A binder aimed at this fimbrial protein from Comamonas had to grip a surface made mostly of loops, with only a few strand residues alongside. Glycines, alanines and prolines were mixed there with polar groups and some larger nonpolar side chains. The chemical problem was to cover the nonpolar parts without leaving the polar groups, including those of the backbone, short of partners.

Target sequence: MKISTLAIASILAFGVTAANAADQGSGKVTFNGSIIDAPCSIAADSLDQAVSLGAIATAALENGGTSAEVPFHINLQGCVITAGTKDKLSVTFTGMQSPYDQYSLGLLGGAAGASIELLTTNLQQVKLGEATAPITLSPLVSNPQLTFNARLKGSTTPGELVPGAFSVPANFVLAYQ

Starting design, a 67-residue minibinder: SELARRFYELAVKVGDEKMLGFLEYNSATAARLAREGTEEEYREFKEQFEEKMRELMKLLERKLAAQ

Predicted structure:
Amino acid sequence: MKISTLAIASILAFGVTAANAADQGSGKVTFNGSIIDAPCSIAADSLDQAVSLGAIATAALENGGTSAEVPFHINLQGCVITAGTKDKLSVTFTGMQSPYDQYSLGLLGGAAGASIELLTTNLQQVKLGEATAPITLSPLVSNPQLTFNARLKGSTTPGELVPGAFSVPANFVLAYQ
Amino acid sequence: SELARRFYELAVKVGDEKMLGFLEYNSATAARLAREGTEEEYREFKEQFEEKMRELMKLLERKLAAQ
């Protein structure tokens, strides 16, 4: 049997009856994003992530005590790296600074007397407002992962802890040199 | 701003140097974002900063009442 104008017309006839598809449900999909001038893309789930630190007992935070560290990541994608040309990456985190440590995040939402401390994988403090030590990106790695830790750290001053919920954002900026 | 002025006066009255430090360095950050940040970055930071000031003022009020 010849595949001809009849087969094309049958396909178009199904397209013309698309009104019946509207009776079976319809919706709108919106696509959002940005195009950036950088050698790497940033994974969508790294741009607006939520990191739970858990439920932390006040006893753990007494006298400058700390909670367990919780890792979080910034996933880079599709990197196009030329060795020696903008292949050094640093990160700067910013946010509302704590009364107990200007380099740590303050708590929002009712809890008080502690800070959110950002750390490297070697548990060295990542200071808010200061760029991290640069890392060298490899031309052979398309999807590098940046790893940091977060934890609560209590004030060293007795009686300042206030139990409560908290949720505080931090922004990050990547710099390639 | 009026909130920052009230916070300052209360922190001075209590004598809480950490709260004065908090006000100082977050005010410096807000000023930097007003010059160098986007409008959204500045607005979001300012809202967080003001919310925290209100929370800390409650703590300062309690400290003052205990004096």
């Amino acid at each position: 049997m010849k595949i001809s104008t009849l087969a094309i017309a049958s396909i178009l006839a199904f397209g013309v009856t698309a009104a019946n598809a509207a009776d079976q449900g319809s919706g709108k999909v919106t696509f959002n994003g940005s195009i950036i001038d950088a050698p790497c893309s940033i994974a969508a789930d790294s741009l607006d992530q939520a990191v739970s630190l858990g439920a932390i007992a006040t006893a753990a935070l007494e006298n400058g005590g700390t909670s367990a560290e919780v890792p979080f990541h910034i996933n880079l994608q599709g990197c196009v790296i030329t060795a020696g040309t903008k292949d050094k990456l640093s990160v700067t985190f910013t946010g509302m600074q704590s009364p107990y440590d200007q380099y740590s995040l303050g708590l929002l939402g009712g809890a008080a007397g502690a800070s959110i401390e950002l750390l490297t994988t070697n548990l060295q403090q990542v200071k808010l407002g200061e760029a991290t030590a640069p890392i060298t990106l490899s031309p052979l790695v398309s999807n590098p992962q940046l790893t940091f830790n977060a934890r609560l750290k209590g004030s060293t001053t007795p009686g300042e802890l206030v139990p409560g919920a908290f949720s505080v954002p931090a922004n990050f900026v990547l710099a390639y040199q | 701003s009026e909130l920052a002025r009230r916070f300052y006066e209360l922190a001075v009255k209590v004598g809480d140097e950490k709260m004065l430090g908090f006000l100082e360095y977050n005010s410096a950050t807000a000023a930097r974002l007003a010059r160098e940040g986007t409008e959204e970055e500045y607005r979001e930071f300012k809202e967080q900063f003001e919310e925290k000031m209100r929370e800390l003022m409650k703590l300062l009020e309690r400290k003052l009442a205990a004096q």

Every structure described here, and every gain, loss or tie, was calculated rather than measured.

In the starting model, the binder's second helix lay along the target loop from Met96 to Gln102, while its third helix met target Gly95 and Met96 and the stretch from Leu107 to Ala111. Each step introduced mutations into the template, the best design up to that point, and was judged against it.

In step 1, p.Tyr25Ala + p.Lys52Ile gave a poorer predicted binder. Binder Tyr25 had rested against target Gln97 and Gln102 and hydrogen-bonded to the backbone of Ser98, whereas alanine only grazed Gln97. Binder Lys52 had lain against target Met96, Leu107 and Leu108, bonding to the backbone of Leu107 and Ala111. Isoleucine kept Met96 and reached Gly106, but its side chain could form no hydrogen bonds. Either loss might have been responsible, and the starting design remained the template.

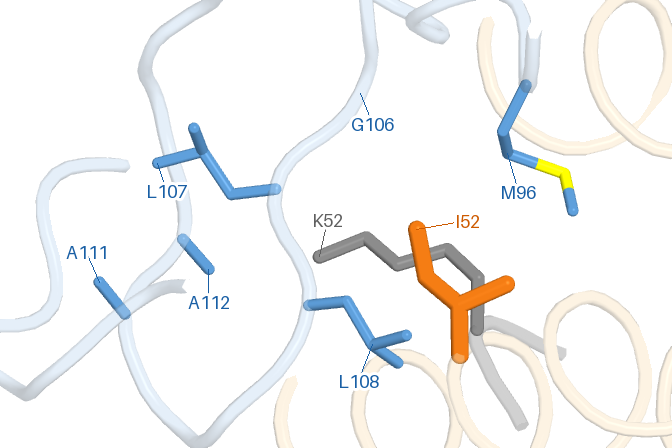
The p.Lys52Ile mutation beside target Met96, Leu107, Leu108 and Ala111, with the old side chain in gray, the new one in orange and target residues in blue. Each close-up shows one of several predicted models, with close polar atoms joined by dashes; the text follows the consensus of the predictions, so the two can differ.

Step 2, p.Tyr25Trp + p.Glu55Tyr, was predicted to be beneficial. At binder position 25, tryptophan gave up the bond to target Ser98 but kept Gln97 and Gln102 and extended onto Pro99. On the third helix, Glu55 had bonded to the backbone of target Gly109; tyrosine bonded to that of Gly110 instead and lay against Gly110 and Ala112. Broad aromatic rings plausibly suited proline and such small residues, although the credit could not be divided between the mutations. Both entered the template.

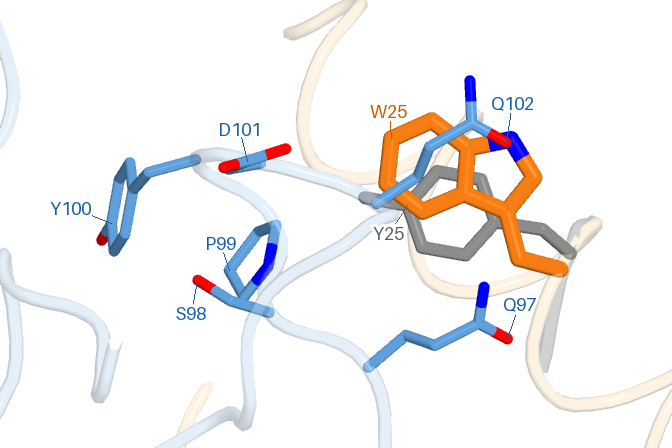
The p.Tyr25Trp mutation and the target loop from Gln97 to Gln102.

With p.Lys18His in step 3, computed binding went up. Lysine, on the binder's second helix, had touched target Pro99 and Tyr100, hydrogen-bonded to Thr157 and formed a salt bridge with Glu160. Histidine retained all of this except the salt bridge. Elsewhere, binder Lys52 regained a backbone bond to target Ala111 that had lapsed in step 2, and Trp25 drew away from target Gln97. The contacts did not clearly explain the gain, though a compact ring may cost less to immobilize than a flexible lysine. His18 was carried forward.

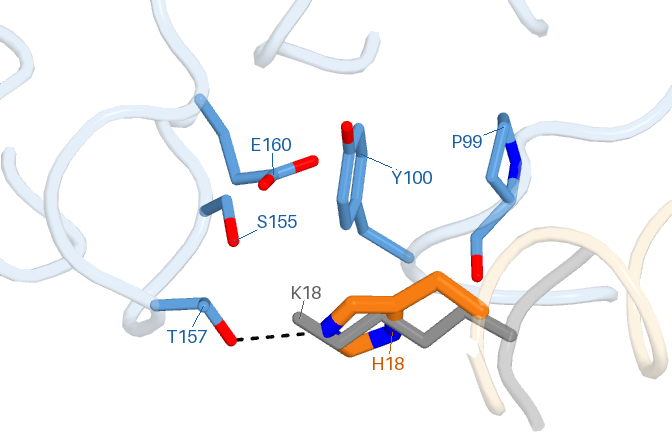
The p.Lys18His mutation near target Pro99, Tyr100, Thr157 and Glu160.

Step 4 introduced p.Phe45Gln, which scored far below the template. The phenylalanine, on the binder's third helix, had covered target Gly95 and Met96, while glutamine made only slight contact with Met96. A flexible amide was probably a poor substitute for a flat ring over this patch, and Phe45 stayed.

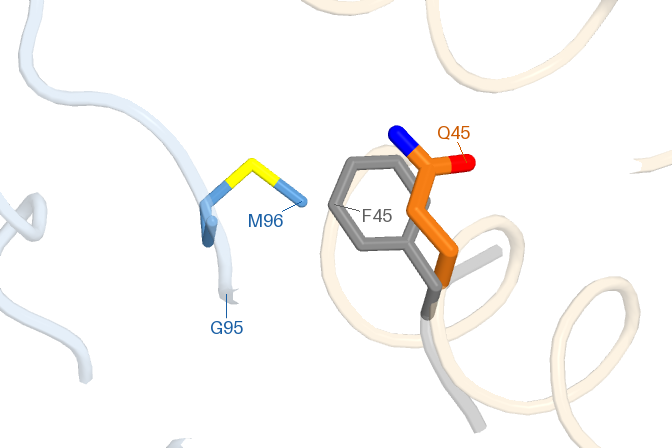
The p.Phe45Gln mutation opposite target Gly95 and Met96.

The combination p.His18Lys + p.Lys52Gly, in step 5, was predicted to be neutral. Lys18 recovered its salt bridge to target Glu160. Glycine at binder position 52 lost the lysine's packing and its backbone bonds to target Leu107 and Ala111, remaining just within reach of Met96 and Leu108. Meanwhile, binder Glu44 found a hydrogen bond to target Asn171 and Phe22 reached Gln97, while Phe45 left Met96. Since histidine had outperformed lysine at position 18, the tie suggested that removing the Lys52 side chain cost little or even helped. The template was unchanged.

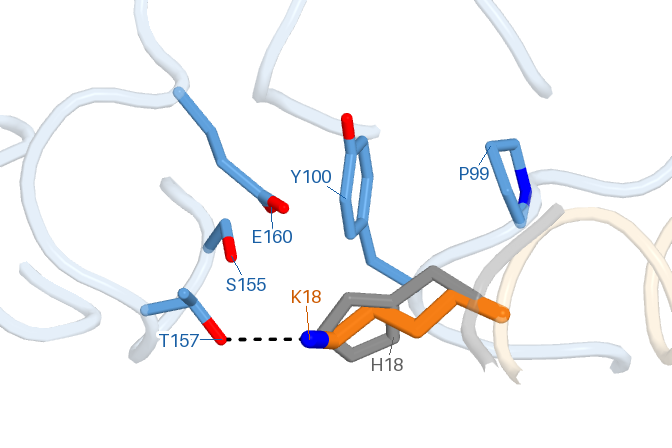
The p.His18Lys mutation with target Pro99, Tyr100, Thr157 and Glu160.

In step 6, p.Arg32Phe sent computed binding sharply down. Binder Arg32 had only brushed target Thr94, and phenylalanine made no lasting contact with the target. So small a change at the interface did not account for the drop. Arginine was retained.

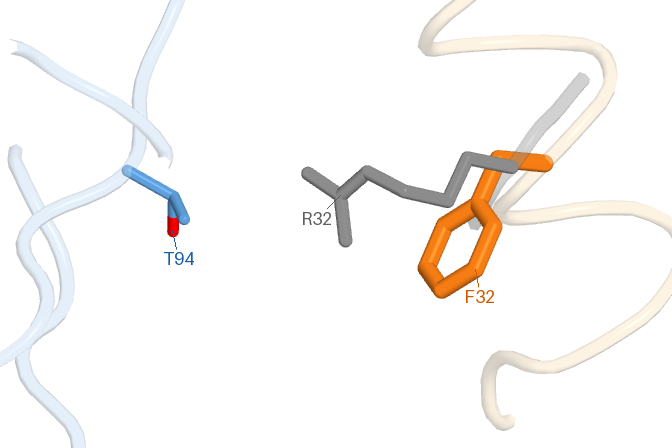
The p.Arg32Phe mutation and target Thr94.

Step 7 combined p.Phe22Ile + p.Trp25Tyr + p.Asn26Tyr and was predicted to be strongly deleterious. The variant could not be placed reliably on the target, so its contacts were unknown. In the template, binder Phe22 lay on target Met96 and Pro99, Trp25 on Pro99, Asp101 and Gln102, and Asn26 bonded to the backbone of Gln97. Changing all three may have spoiled the fit of the second helix to this loop, but no single mutation could be blamed. None was kept.

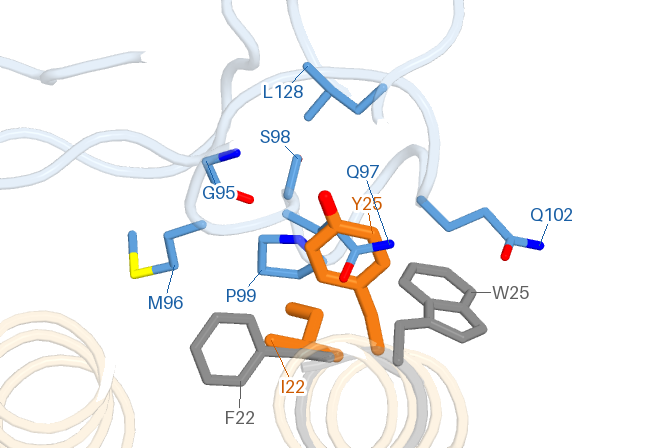
The p.Trp25Tyr and p.Phe22Ile mutations near target Met96, Gln97, Pro99 and Gln102, with the variant laid onto the template's pose.

The variant of step 8, p.Phe45His + p.Leu56Asn, scored below the template. Histidine at binder position 45 touched target Gly95 and Met96 only lightly, where phenylalanine had packed against them. Binder residue 56 was marginal to target Pro99 as either leucine or asparagine. New contacts, including a bond from binder Trp25 to the backbone of target Ser98, did not rescue the variant. Looser packing at position 45 or the loss of a helix-favoring leucine could have contributed, and the template stood.

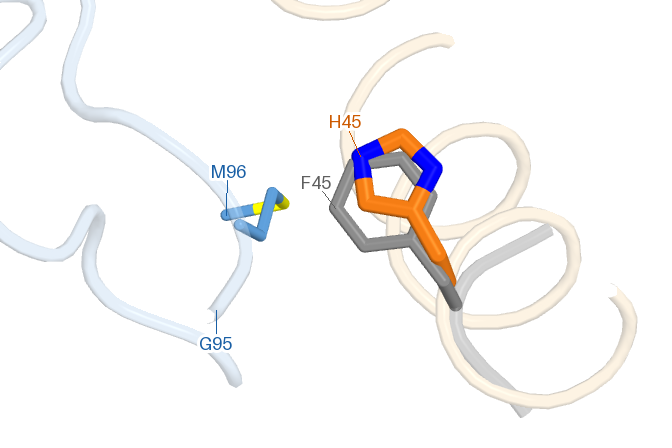
The p.Phe45His mutation facing target Gly95 and Met96.

In step 9, p.His18Ser + p.Phe49Leu + p.Tyr55Gln yielded a much poorer predicted binder, with no trustworthy model of the complex. The mutations removed the binder's rings from target Pro99 and Tyr100 (His18), from the margin of Met96 (Phe49), and from Gly110 and Ala112 (Tyr55). Smaller side chains may have covered too little surface, but their separate effects were unresolved. The variant was discarded.

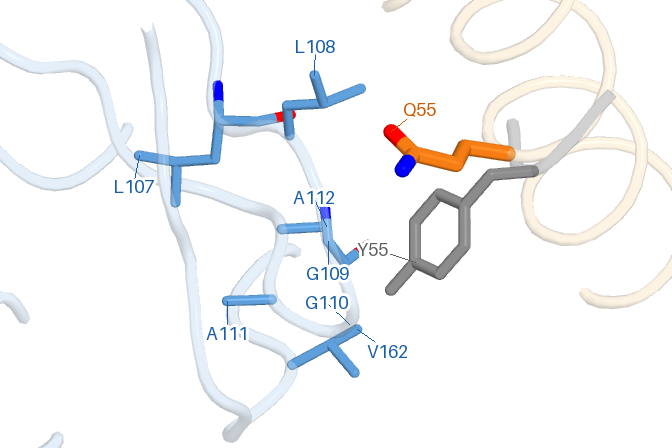
The p.Tyr55Gln mutation beside target Gly109, Gly110, Ala111 and Ala112, with the variant superimposed on the template's pose.

Computed binding fell steeply with p.Phe22Leu in step 10. No dependable binding arrangement emerged once the binder's ring between target Met96 and Pro99 was gone. Leucine is also hydrophobic, so the result suggested a need for phenylalanine's size and flat face, which would fit the isoleucine variant of step 7 too. Phe22 remained.

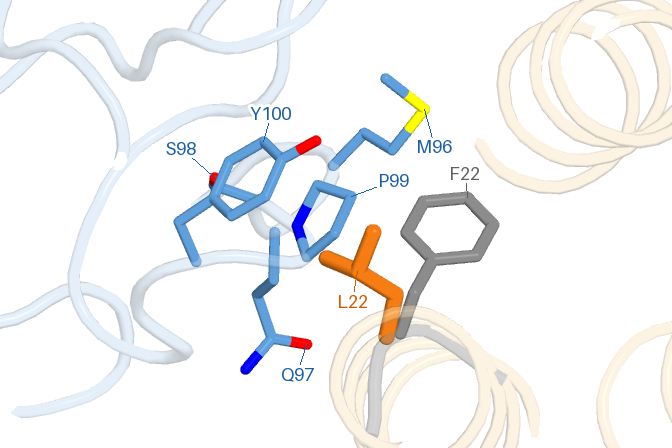
The p.Phe22Leu mutation near target Met96 and Pro99, with the variant placed in the template's pose.

Step 11, p.Glu50Leu, scored about level with the template. Neither side chain at this position on the binder's third helix made steady contact with the target, which presumably explained the indifference. The mutation was not adopted.

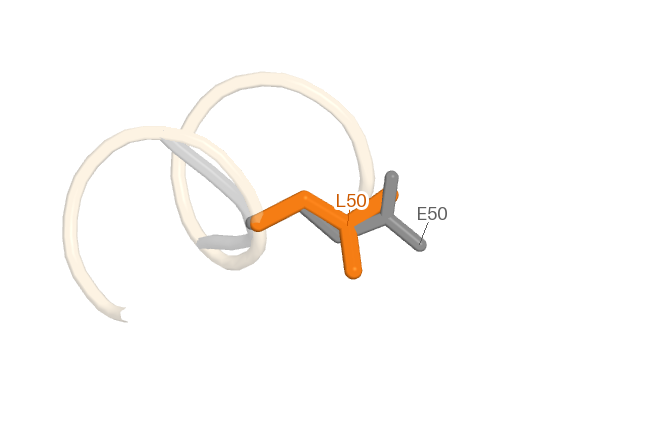
The p.Glu50Leu mutation, with no target residue close enough to be drawn.

In step 12, p.His18Met + p.Thr29Leu was predicted to be highly deleterious. Methionine at binder position 18 still packed against target Pro99 and Tyr100 but lost the hydrogen bond to Thr157. Binder Thr29 had bonded to target Gln97, whereas leucine merely skimmed Gly95 and Gln97. Binder Phe45 also slipped off target Gly95. Depriving polar target groups of their partners was a likely cause, though the mutations were not separated. Both were rejected.

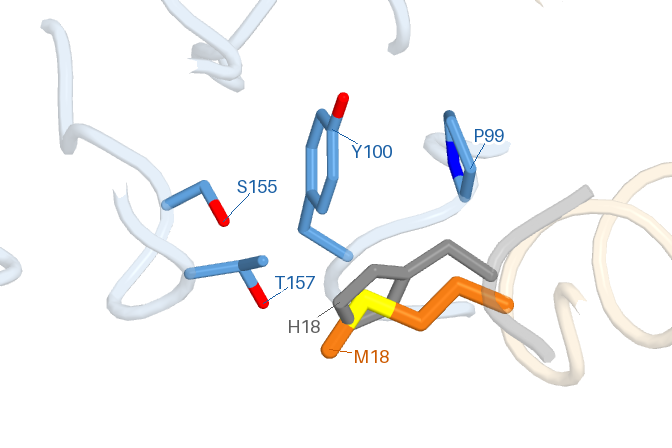
The p.His18Met mutation with target Pro99, Tyr100, Ser155 and Thr157.

Step 13 paired p.Phe22Leu + p.Phe45Met, and the variant scored far below the template. Both binder rings that had lain on target Met96 were replaced, and the placement of the binder became uncertain. Because p.Phe22Leu alone had been enough for such a result, little could be learned about methionine at position 45. The template stayed as it was.

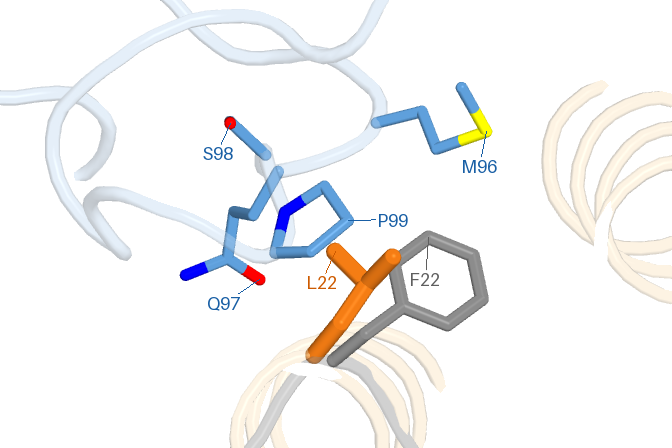
The p.Phe22Leu mutation by target Met96 to Pro99, with the variant overlaid on the template's pose.

With p.Trp25Phe, in step 14, computed binding went down by a wide margin. Binder Trp25 had spanned target Pro99, Asp101 and Gln102. Phenylalanine kept Gln102 and picked up Gln97 but reached neither Pro99 nor Asp101. The original tyrosine had also missed Pro99, so the larger indole probably mattered for its reach. Trp25 was kept.

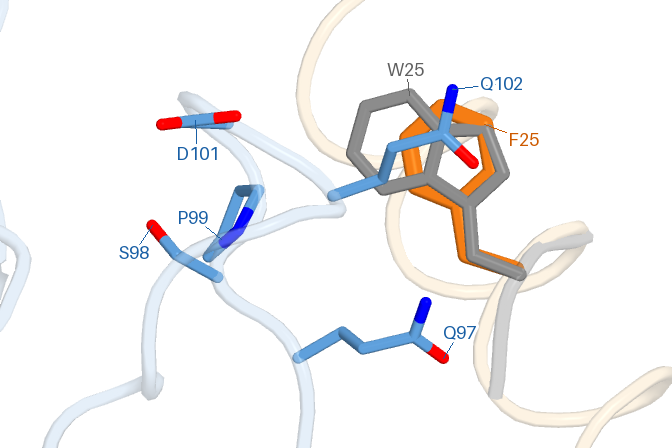
The p.Trp25Phe mutation among target Gln97, Pro99, Asp101 and Gln102.

In step 15, p.Phe45His + p.Lys52Gly + p.Arg62Lys produced a better predicted binder. Binder His45 packed on target Gly95 but no longer on Met96, Gly52 gave up the lysine's packing and backbone bonds, and residue 62 had no steady target contact before or after. However, binder Glu41 now bonded to target Thr94 and lay against Val173, and Gln48 bonded to the backbone of Met96. Smaller residues at positions 45 and 52 may have let the third helix settle differently. Both had appeared in other combinations without a gain, so the benefit could be assigned only to the set, which became the template.

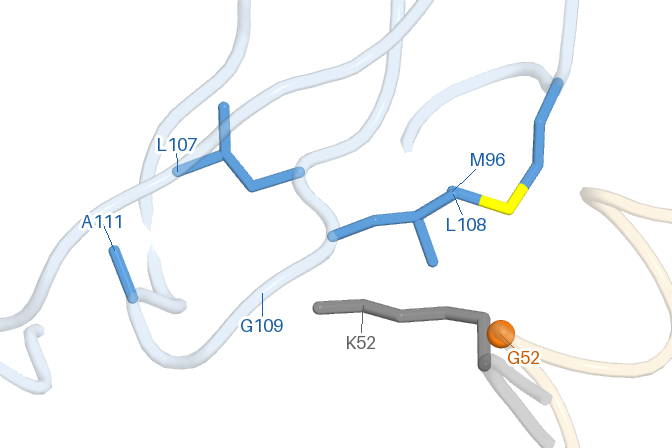
The p.Lys52Gly mutation near target Met96, Leu107, Leu108 and Ala111.

This variant was the best design overall. It carried p.Lys18His + p.Tyr25Trp + p.Phe45His + p.Lys52Gly + p.Glu55Tyr + p.Arg62Lys, was a far better predicted binder than the starting design, and had a confidently modelled interface.

Final sequence: SELARRFYELAVKVGDEHMLGFLEWNSATAARLAREGTEEEYREHKEQFEEGMRYLMKLLEKKLAAQ

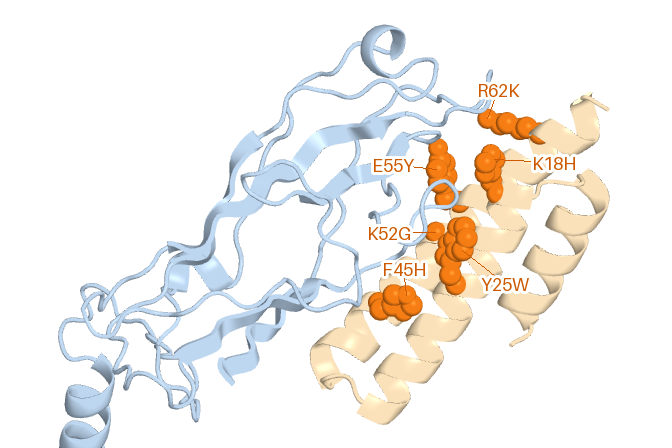
The whole final complex, with the target in pale blue, the binder in pale orange and side chains that differ from the start as orange spheres.

The predictions favored a binder whose second helix presented rings to the target loop around Pro99: phenylalanine at position 22 across Met96 and Pro99, tryptophan at 25 over Pro99 and Gln102, and histidine at 18 against Pro99 and Tyr100, bonded to Thr157. Binder Asn26 and Thr29 supplied polar partners for target Gln97, although neither was tested alone. On the third helix, the preferred design placed Tyr55 on target Gly110 to Ala112 and a ring at position 45 on Gly95, with histidine preferred only in company with Gly52 and Lys62. Binder Glu41 and Gln48 added hydrogen bonds to target Thr94 and the backbone of Met96 and Pro169, and Lys63 paired with Glu160. The calculations argued against aliphatic residues at binder position 22, a smaller ring at 25, glutamine at 45, phenylalanine at 32, and nonpolar replacements at 18 and 29 together.